The target was a DNA-binding MarR family transcriptional regulator from Actinomycetes.

Target sequence: MKYLHYVTDRTSLTTTLDKVLHLSTLLAADQARFERETGLTSARIHLLWVLGLHGPSTQQVLASALEVTPRNVTGLVDGLVASGHVTRQPHPSDRRATLVTPTASGARAIRDLRESHADLAQQLFADVPASRLAAFDATLDETIATVTRLMKDHA

Starting minibinder: SPPRPGETWEERRARRRAEGETWAFPPGLYTGLTEEEQMQRHLKNMLDVAKSYLKAGNEAQARKALEVFIHLYPEAADRARAEFEKLL

This is the structural model for those sequences.
């Protein structure tokens, strides 16, 4: 009995990993569908999301937060300027920096993304008992930390 | 379903929700911060930018920064306005 539970724990580990990977695939498919339907690439949506989290930001800060090159972030901002979601302005206290700020349309898009995010969180977790959700959340924290460390070791 | 001629992003979003498409999930960005901590960081950054605009004589841009924050954090609007007024 104890030995079977020990072996089941090892099998449970790979089964759990498979579920995480499957969830990742489902979320990626949803992002692809959203991209096709809106004309906004996932990278541009991610930049809008970062602006919503951090507030007005320089292109250098955005490139660092998105973990992309300065040239890549320039292209993303170009696309969002063209679609009317952000503006560029010289930073008022550092003339070498470009400040990126949402337009009114960009702010509405960010709020809509947040509402969709909250709606999905409600659909996924509203009926999960609080103690189970807290345990899941704690495990996700530890898993993210471990994956982050492993990715640095491969660099 | 595909975009329709003349349809705004917001209109398409609402239509897709009516069609049962509720996801608009951005690529994950986990900060390790609670929602309150994220709001407070955004508030501080907005106020720093607004202060810089006011020092440069650009009250219009400072107020736009406040308006964007309030749109994103309506429950913190009174706090944000009070902090902004201290900069004037």
């Amino acid at each position: 009995m104890k030995y079977l539970h020990y072996v089941t724990d090892r099998t449970s580990l790979t089964t759990t990993l498979d579920k995480v990977l499957h969830l990742s695939t489902l979320l990626a498919a949803d992002q692809a569908r959203f991209e096709r339907e809106t004309g906004l690439t996932s990278a541009r949506i991610h930049l809008l999301w970062v602006l919503g989290l951090h507030g007005p930001s320089t292109q250098q800060v955005l490139a660092s937060a998105l973990e992309v090159t300065p040239r890549n972030v320039t292209g993303l901002v170009d696309g969002l300027v063209a679609s009317g979601h952000v503006t560029r302005q010289p930073h008022p206290s550092d003339r070498r920096a470009t400040l990126v700020t949402p337009t009114a349309s960009g702010a509405r898009a960010i709020r809509d993304l947040r509402e969709s995010h909250a709606d999905l969180a409600q659909q996924l977790f509203a009926d999960v008992p609080a103690s189970r959700l807290a345990a899941f959340d704690a495990t996700l924290d530890e898993t993210i930390a471990t994956v982050t460390r492993l990715m640095k070791d491969h660099a | 379903s595909p975009p329709r001629p003349g349809e705004t992003w917001e209109e398409r979003r609402a239509r897709r929700r009516a069609e049962g498409e509720t996801w608009a999930f951005p690529p994950g960005l986990y900060t390790g911060l609670t929602e309150e901590e994220q709001m407070q960081r955004h508030l501080k950054n907005m106020l720093d930018v607004a202060k810089s605009y006011l020092k440069a004589g650009n009250e219009a841009q400072a107020r736009k920064a406040l308006e964007v924050f309030i749109h994103l954090y309506p429950e913190a609007a009174d706090r944000a306005r009070a902090e902004f007024e201290k900069l004037l």

All structures and effects described here were predicted, and none was measured.

## Variant 1: W9->E, P26->L, P27->T

With W9->E, P26->L and P27->T, the binder scored about level with the start, which was retained. In its long loop, T27 left target H46 and took over P26's contact with target W49, while L26 lay against target L27, D30 and L120. Binder E9 sat near the like-charged target E115, so gains and losses may have cancelled.

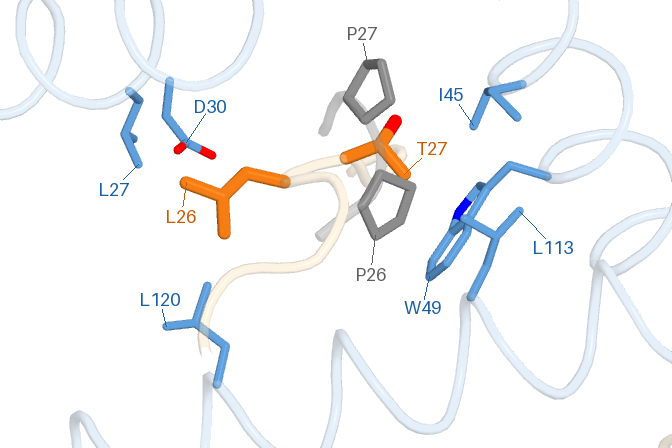
P26->L and P27->T near target L27, D30, W49 and L120, with the old binder overlaid on the new pose, old side chains gray, new ones orange and target residues blue. Dashes in these pictures mark polar contacts in a single prediction; some don't hold up in repeat predictions, and the text doesn't count them.

## Variant 2: L29->V, Y30->F

The loop replacements L29->V and Y30->F left predicted affinity essentially unchanged and were not kept. Valine preserved the contact with target L53 and added H46 and W49. Phenylalanine, lacking a hydroxyl, lost the hydrogen bond to target D141, which suggested that this bond was dispensable.

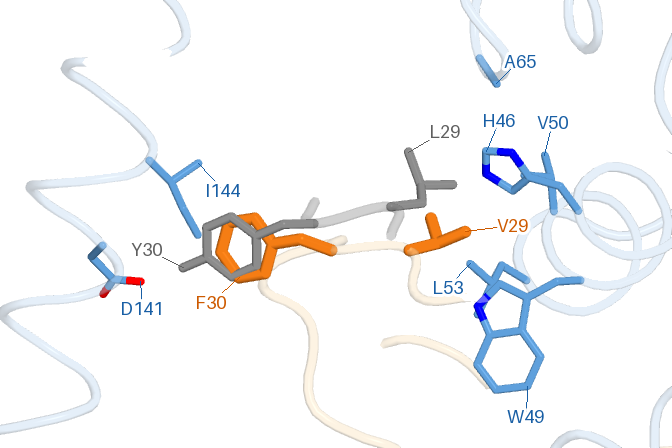
L29->V and Y30->F with target H46, W49, L53 and D141.

## Variant 3: P3->Y, G28->Y, Y53->K

Combining P3->Y, G28->Y and Y53->K made predicted affinity fall sharply, and the start remained the best design so far. No reliable complex was modelled. Previously, Y53 in binder helix 2 had rested on target P92 and L99, whereas the other two positions made little contact. Losing that ring or crowding the loop at G28 could each have been responsible.

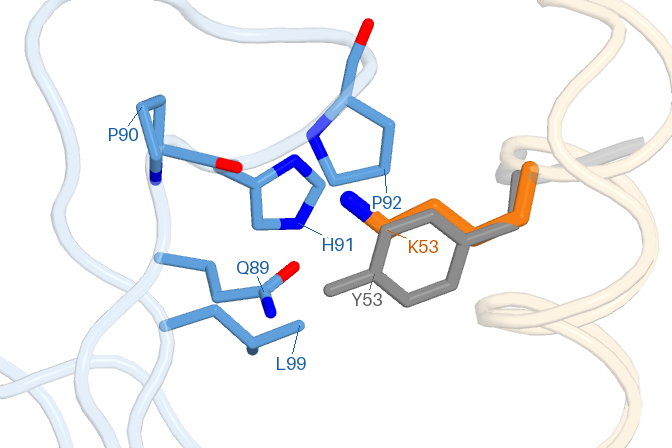
Y53->K overlaid on the earlier pose, near target P90, P92 and L99.

## Variant 4: E21->D, L72->E

The variant carrying E21->D and L72->E scored far below the start and was dropped. Its placement on the target was uncertain. Binder E21 had lacked a steady partner, but L72 in helix 3 had nestled against target I110, R111 and R114. A carboxylate beside the nonpolar I110 was plausibly costly, despite the nearby arginines.

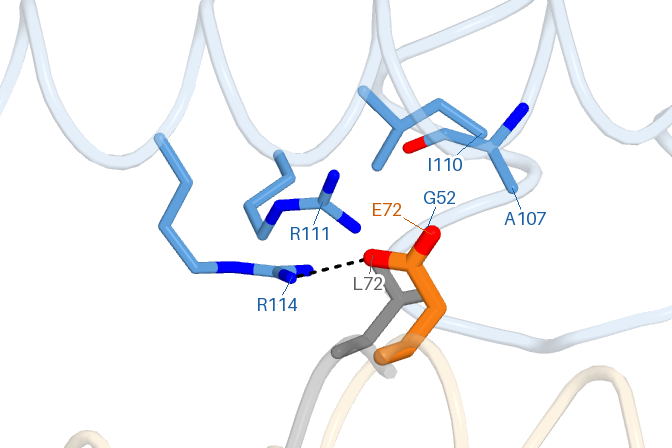
L72->E with target A107, I110, R111 and R114.

## Variant 5: Y30->A, Q38->D

Together, Y30->A and Q38->D were predicted to diminish binding, so neither was kept. Alanine lost the bond to target D141, while D38 in binder helix 2 met target L53 and binder L29 lost it. Since phenylalanine had been tolerated at position 30, removing the ring or setting a charge against leucine seemed likelier causes than the missing bond.

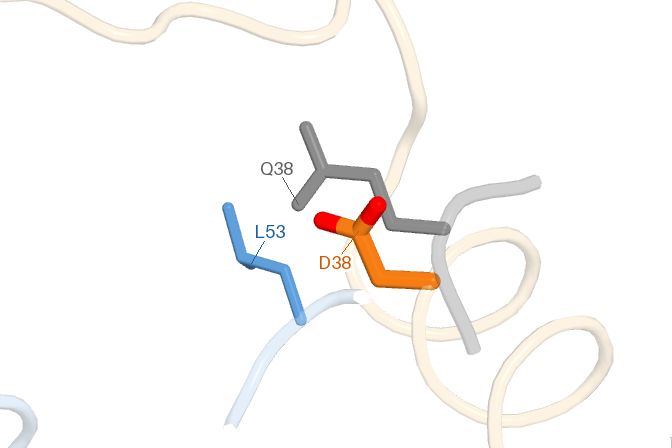
Q38->D beside target L53.

## Variant 6: P26->M, H42->P, H71->E

Predicted affinity rose with P26->M, H42->P and H71->E, making this the best design so far. In binder helix 3, E71 formed a salt bridge with target R111, against which histidine had packed. Position 26 moved from target W49 to I45, and position 42 gave up a hydrogen bond to the target G52 backbone to lie against L53 and H54. The charge pairing probably helped, but the pose also shifted and no replacement was tested alone.

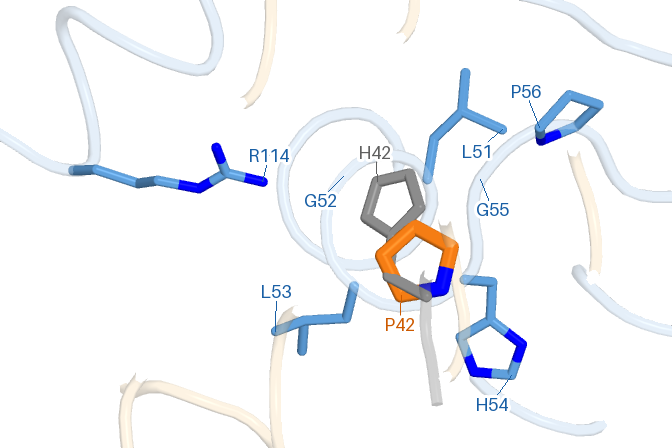
H42->P near target G52, L53 and H54.

## Variant 7: L72->A

On its own, L72->A was predicted to stabilize the complex, and it was carried forward. Alanine preserved the packing against target A107 and I110 and the backbone hydrogen bond to target R114. As the binder shifted, its E75 gained a salt bridge with R114 and its Y73 lost a hydrogen bond there. A smaller nonpolar side chain may have let helix 3 settle more favorably.

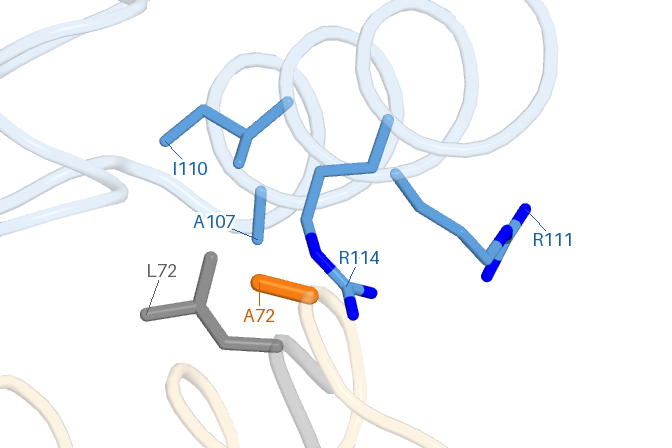
L72->A with target A107, I110, R111 and R114.

## Variant 8: M26->P, L29->H, S52->G

The set M26->P, L29->H and S52->G scored above variant 7 and became the best design so far. Whereas binder L29 had leaned on target W49, histidine hydrogen-bonded to target H46 and touched V50 and L53, perhaps suiting this partly polar patch. The restored proline exchanged target I45 for H117, and glycine loosened the contact with target P92. Their separate contributions remained unresolved.

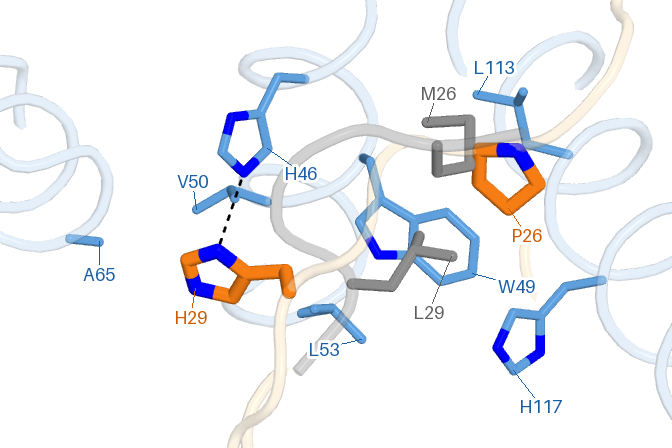
M26->P and L29->H among target H46, W49, V50, L53, L113 and H117.

## Variant 9: E21->F

Predicted binding hardly changed with E21->F, and variant 8 stayed in place. Phenylalanine packed against target D112, where the loop's glutamate had brought like charges together. That apparent relief brought no clear benefit, possibly because an aromatic ring is an indifferent partner for aspartate.

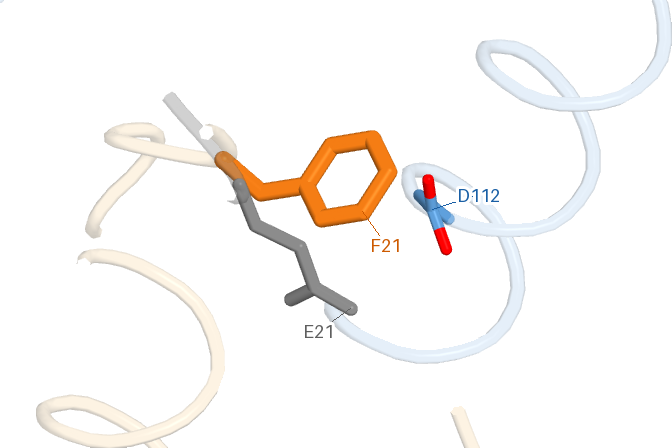
E21->F beside target D112.

## Variant 10: A24->E, F25->I

The pair A24->E and F25->I scored about the same as variant 8 and was set aside. Glutamate largely lost alanine's contact with target F34, while isoleucine held target L27 and D30 but not L120. The pose shifted, and new packing by binder P3 and W9 may have offset polar contacts lost from helix 1.

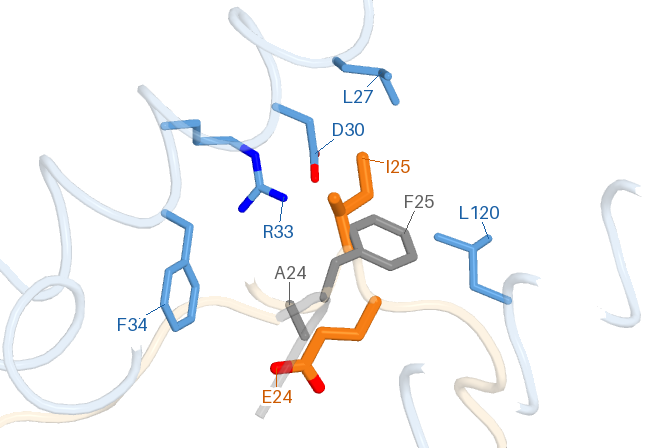
A24->E and F25->I near target L27, D30, F34 and L120.

## Variant 11: W23->M, V68->L

Introducing W23->M and V68->L had little effect on predicted affinity, so neither was retained. Binder W23 had covered a broad nonpolar patch. Methionine kept part of it, at target F34, I45 and L113, and added a backbone hydrogen bond to target S116. Position 68 moved from target P102 to A104. The large ring thus appeared nonessential.

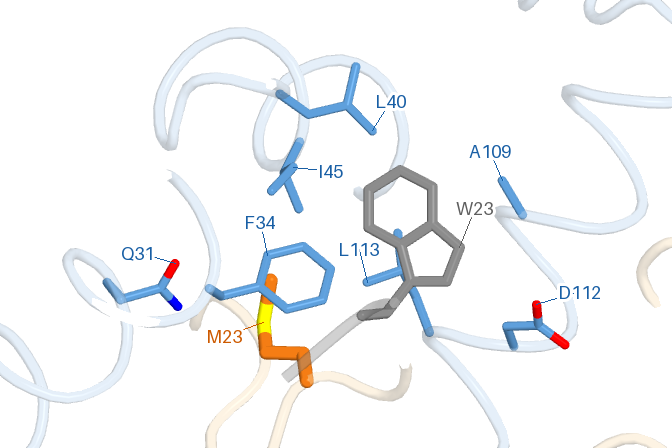
W23->M among target F34, L40, I45 and L113.

## Variant 12: W23->L, P42->A

The replacements W23->L and P42->A were predicted to boost binding over variant 8, and both were adopted. Binder L23 left tryptophan's nonpolar patch and only grazed target D30, while A42 touched target L53 as proline had. In the shifted pose, W9 of binder helix 1 reached target F34, T38 and L40. Removing one tryptophan may have made room for another, and alanine generally suits a helix better than proline, but neither effect was isolated.

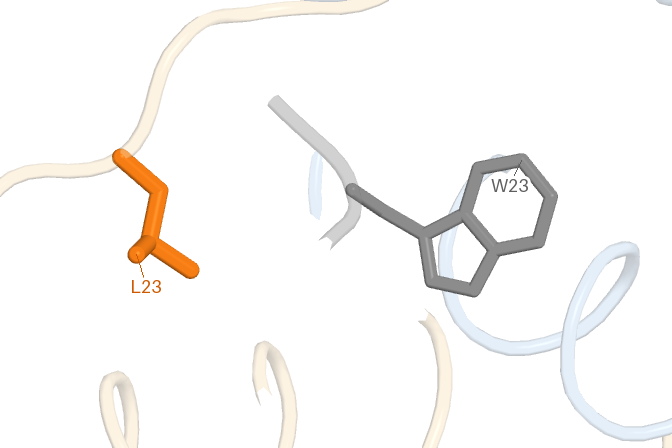
W23->L, with the old binder overlaid on the new pose.

## Variant 13: E10->W

With E10->W in helix 1, the binder was predicted to bind worse than variant 12, which was retained. Glutamate had hydrogen-bonded to target H85 and lain against R108 and A109, whereas tryptophan merely brushed target D30. Binder W9 also left target F34, T38 and L40 for D119 and Q123, suggesting that E10 helped position the helix.

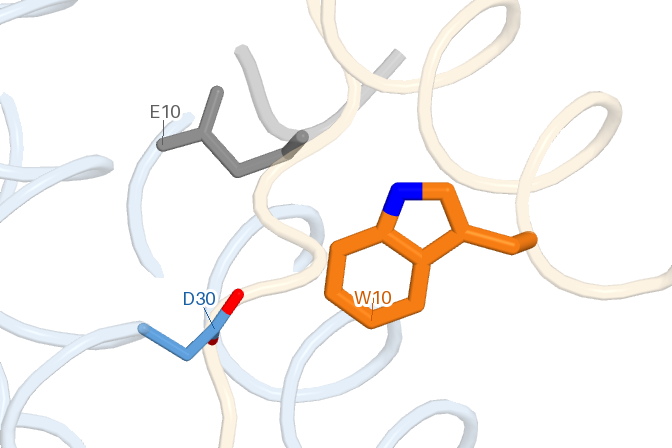
E10->W near target D30, with the old binder overlaid on the new pose.

## Variant 14: F25->Y, R41->E, Q61->M

Predicted affinity fell with F25->Y, R41->E and Q61->M, and all were discarded. Tyrosine still touched target L120 but lacked the backbone hydrogen bond to target D30. Glutamate mostly withdrew from target L53, and methionine could only pack against target Q89, to which glutamine had hydrogen-bonded. Binder W9 and E10 also lost their bonds to target H85. Any of these losses could have mattered.

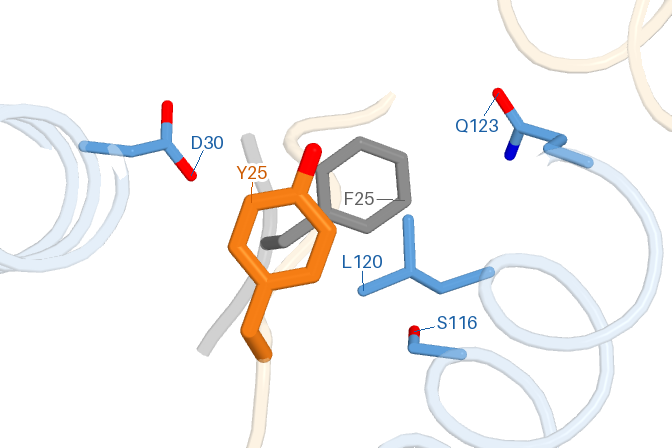
F25->Y with target D30, S116, L120 and Q123.

## Variant 15: E10->I, F25->I, P27->L

The combination of E10->I, F25->I and P27->L was predicted to destabilize the complex relative to variant 12 and was not kept. Binder I10 stayed against target R108 and A109 but could not hydrogen-bond to H85. Binder I25 and L27 preserved their backbone bonds to target D30 and W49, although binder G28 lost its bond to target H46. The missing H85 bond echoed variant 13, but the loop changes may also have contributed.

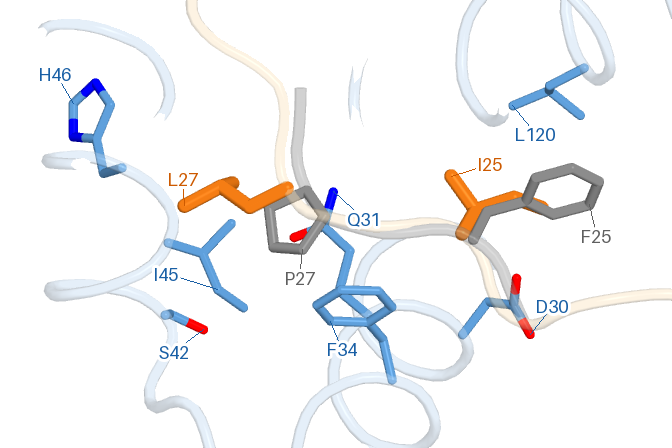
P27->L and F25->I near target D30, Q31, S42, H46 and L120.

## The overall best design

Variant 12 was the best overall and scored far above the start, from which it differed by W23->L, L29->H, H42->A, S52->G, H71->E and L72->A.

Final sequence: SPPRPGETWEERRARRRAEGETLAFPPGHYTGLTEEEQMQRALKNMLDVAKGYLKAGNEAQARKALEVFIEAYPEAADRARAEFEKLL

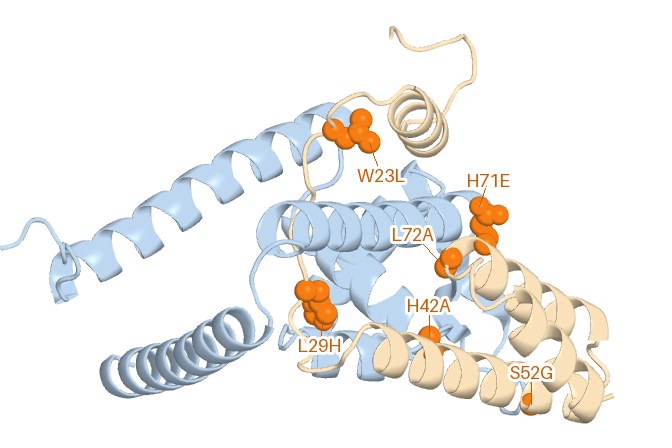
The whole final complex, with the target pale blue, the binder pale orange and side chains that differ from the start as orange spheres.

## What the predictions favored

In binder helix 1, the predictions favored an aromatic W9 on target F34, T38 and L40, with E10 hydrogen-bonded to target H85. Binder R13 and R17 supplied positive charge to the target's acidic D112, E115 and D119. In the loop, F25, P27 and G28 made backbone hydrogen bonds, P26 provided compact packing, and H29 offered a polar ring to target H46.

Helix 2 covered target L53 with Q38, R41 and A42, and placed the aromatic Y53 on target P92. In helix 3, the favored arrangement had a hydrogen-bonding Q61 at target Q89, an acidic E71 at target R111 and a small nonpolar A72 against target A107 and I110.

Single replacements gave the firmest preferences: alanine over leucine at binder position 72, and glutamate over tryptophan at 10. Combined replacements argued more tentatively for avoiding acidic side chains at binder positions 38, 41 and 72, all beside nonpolar target residues, as well as bulk at 28 and lysine at 53.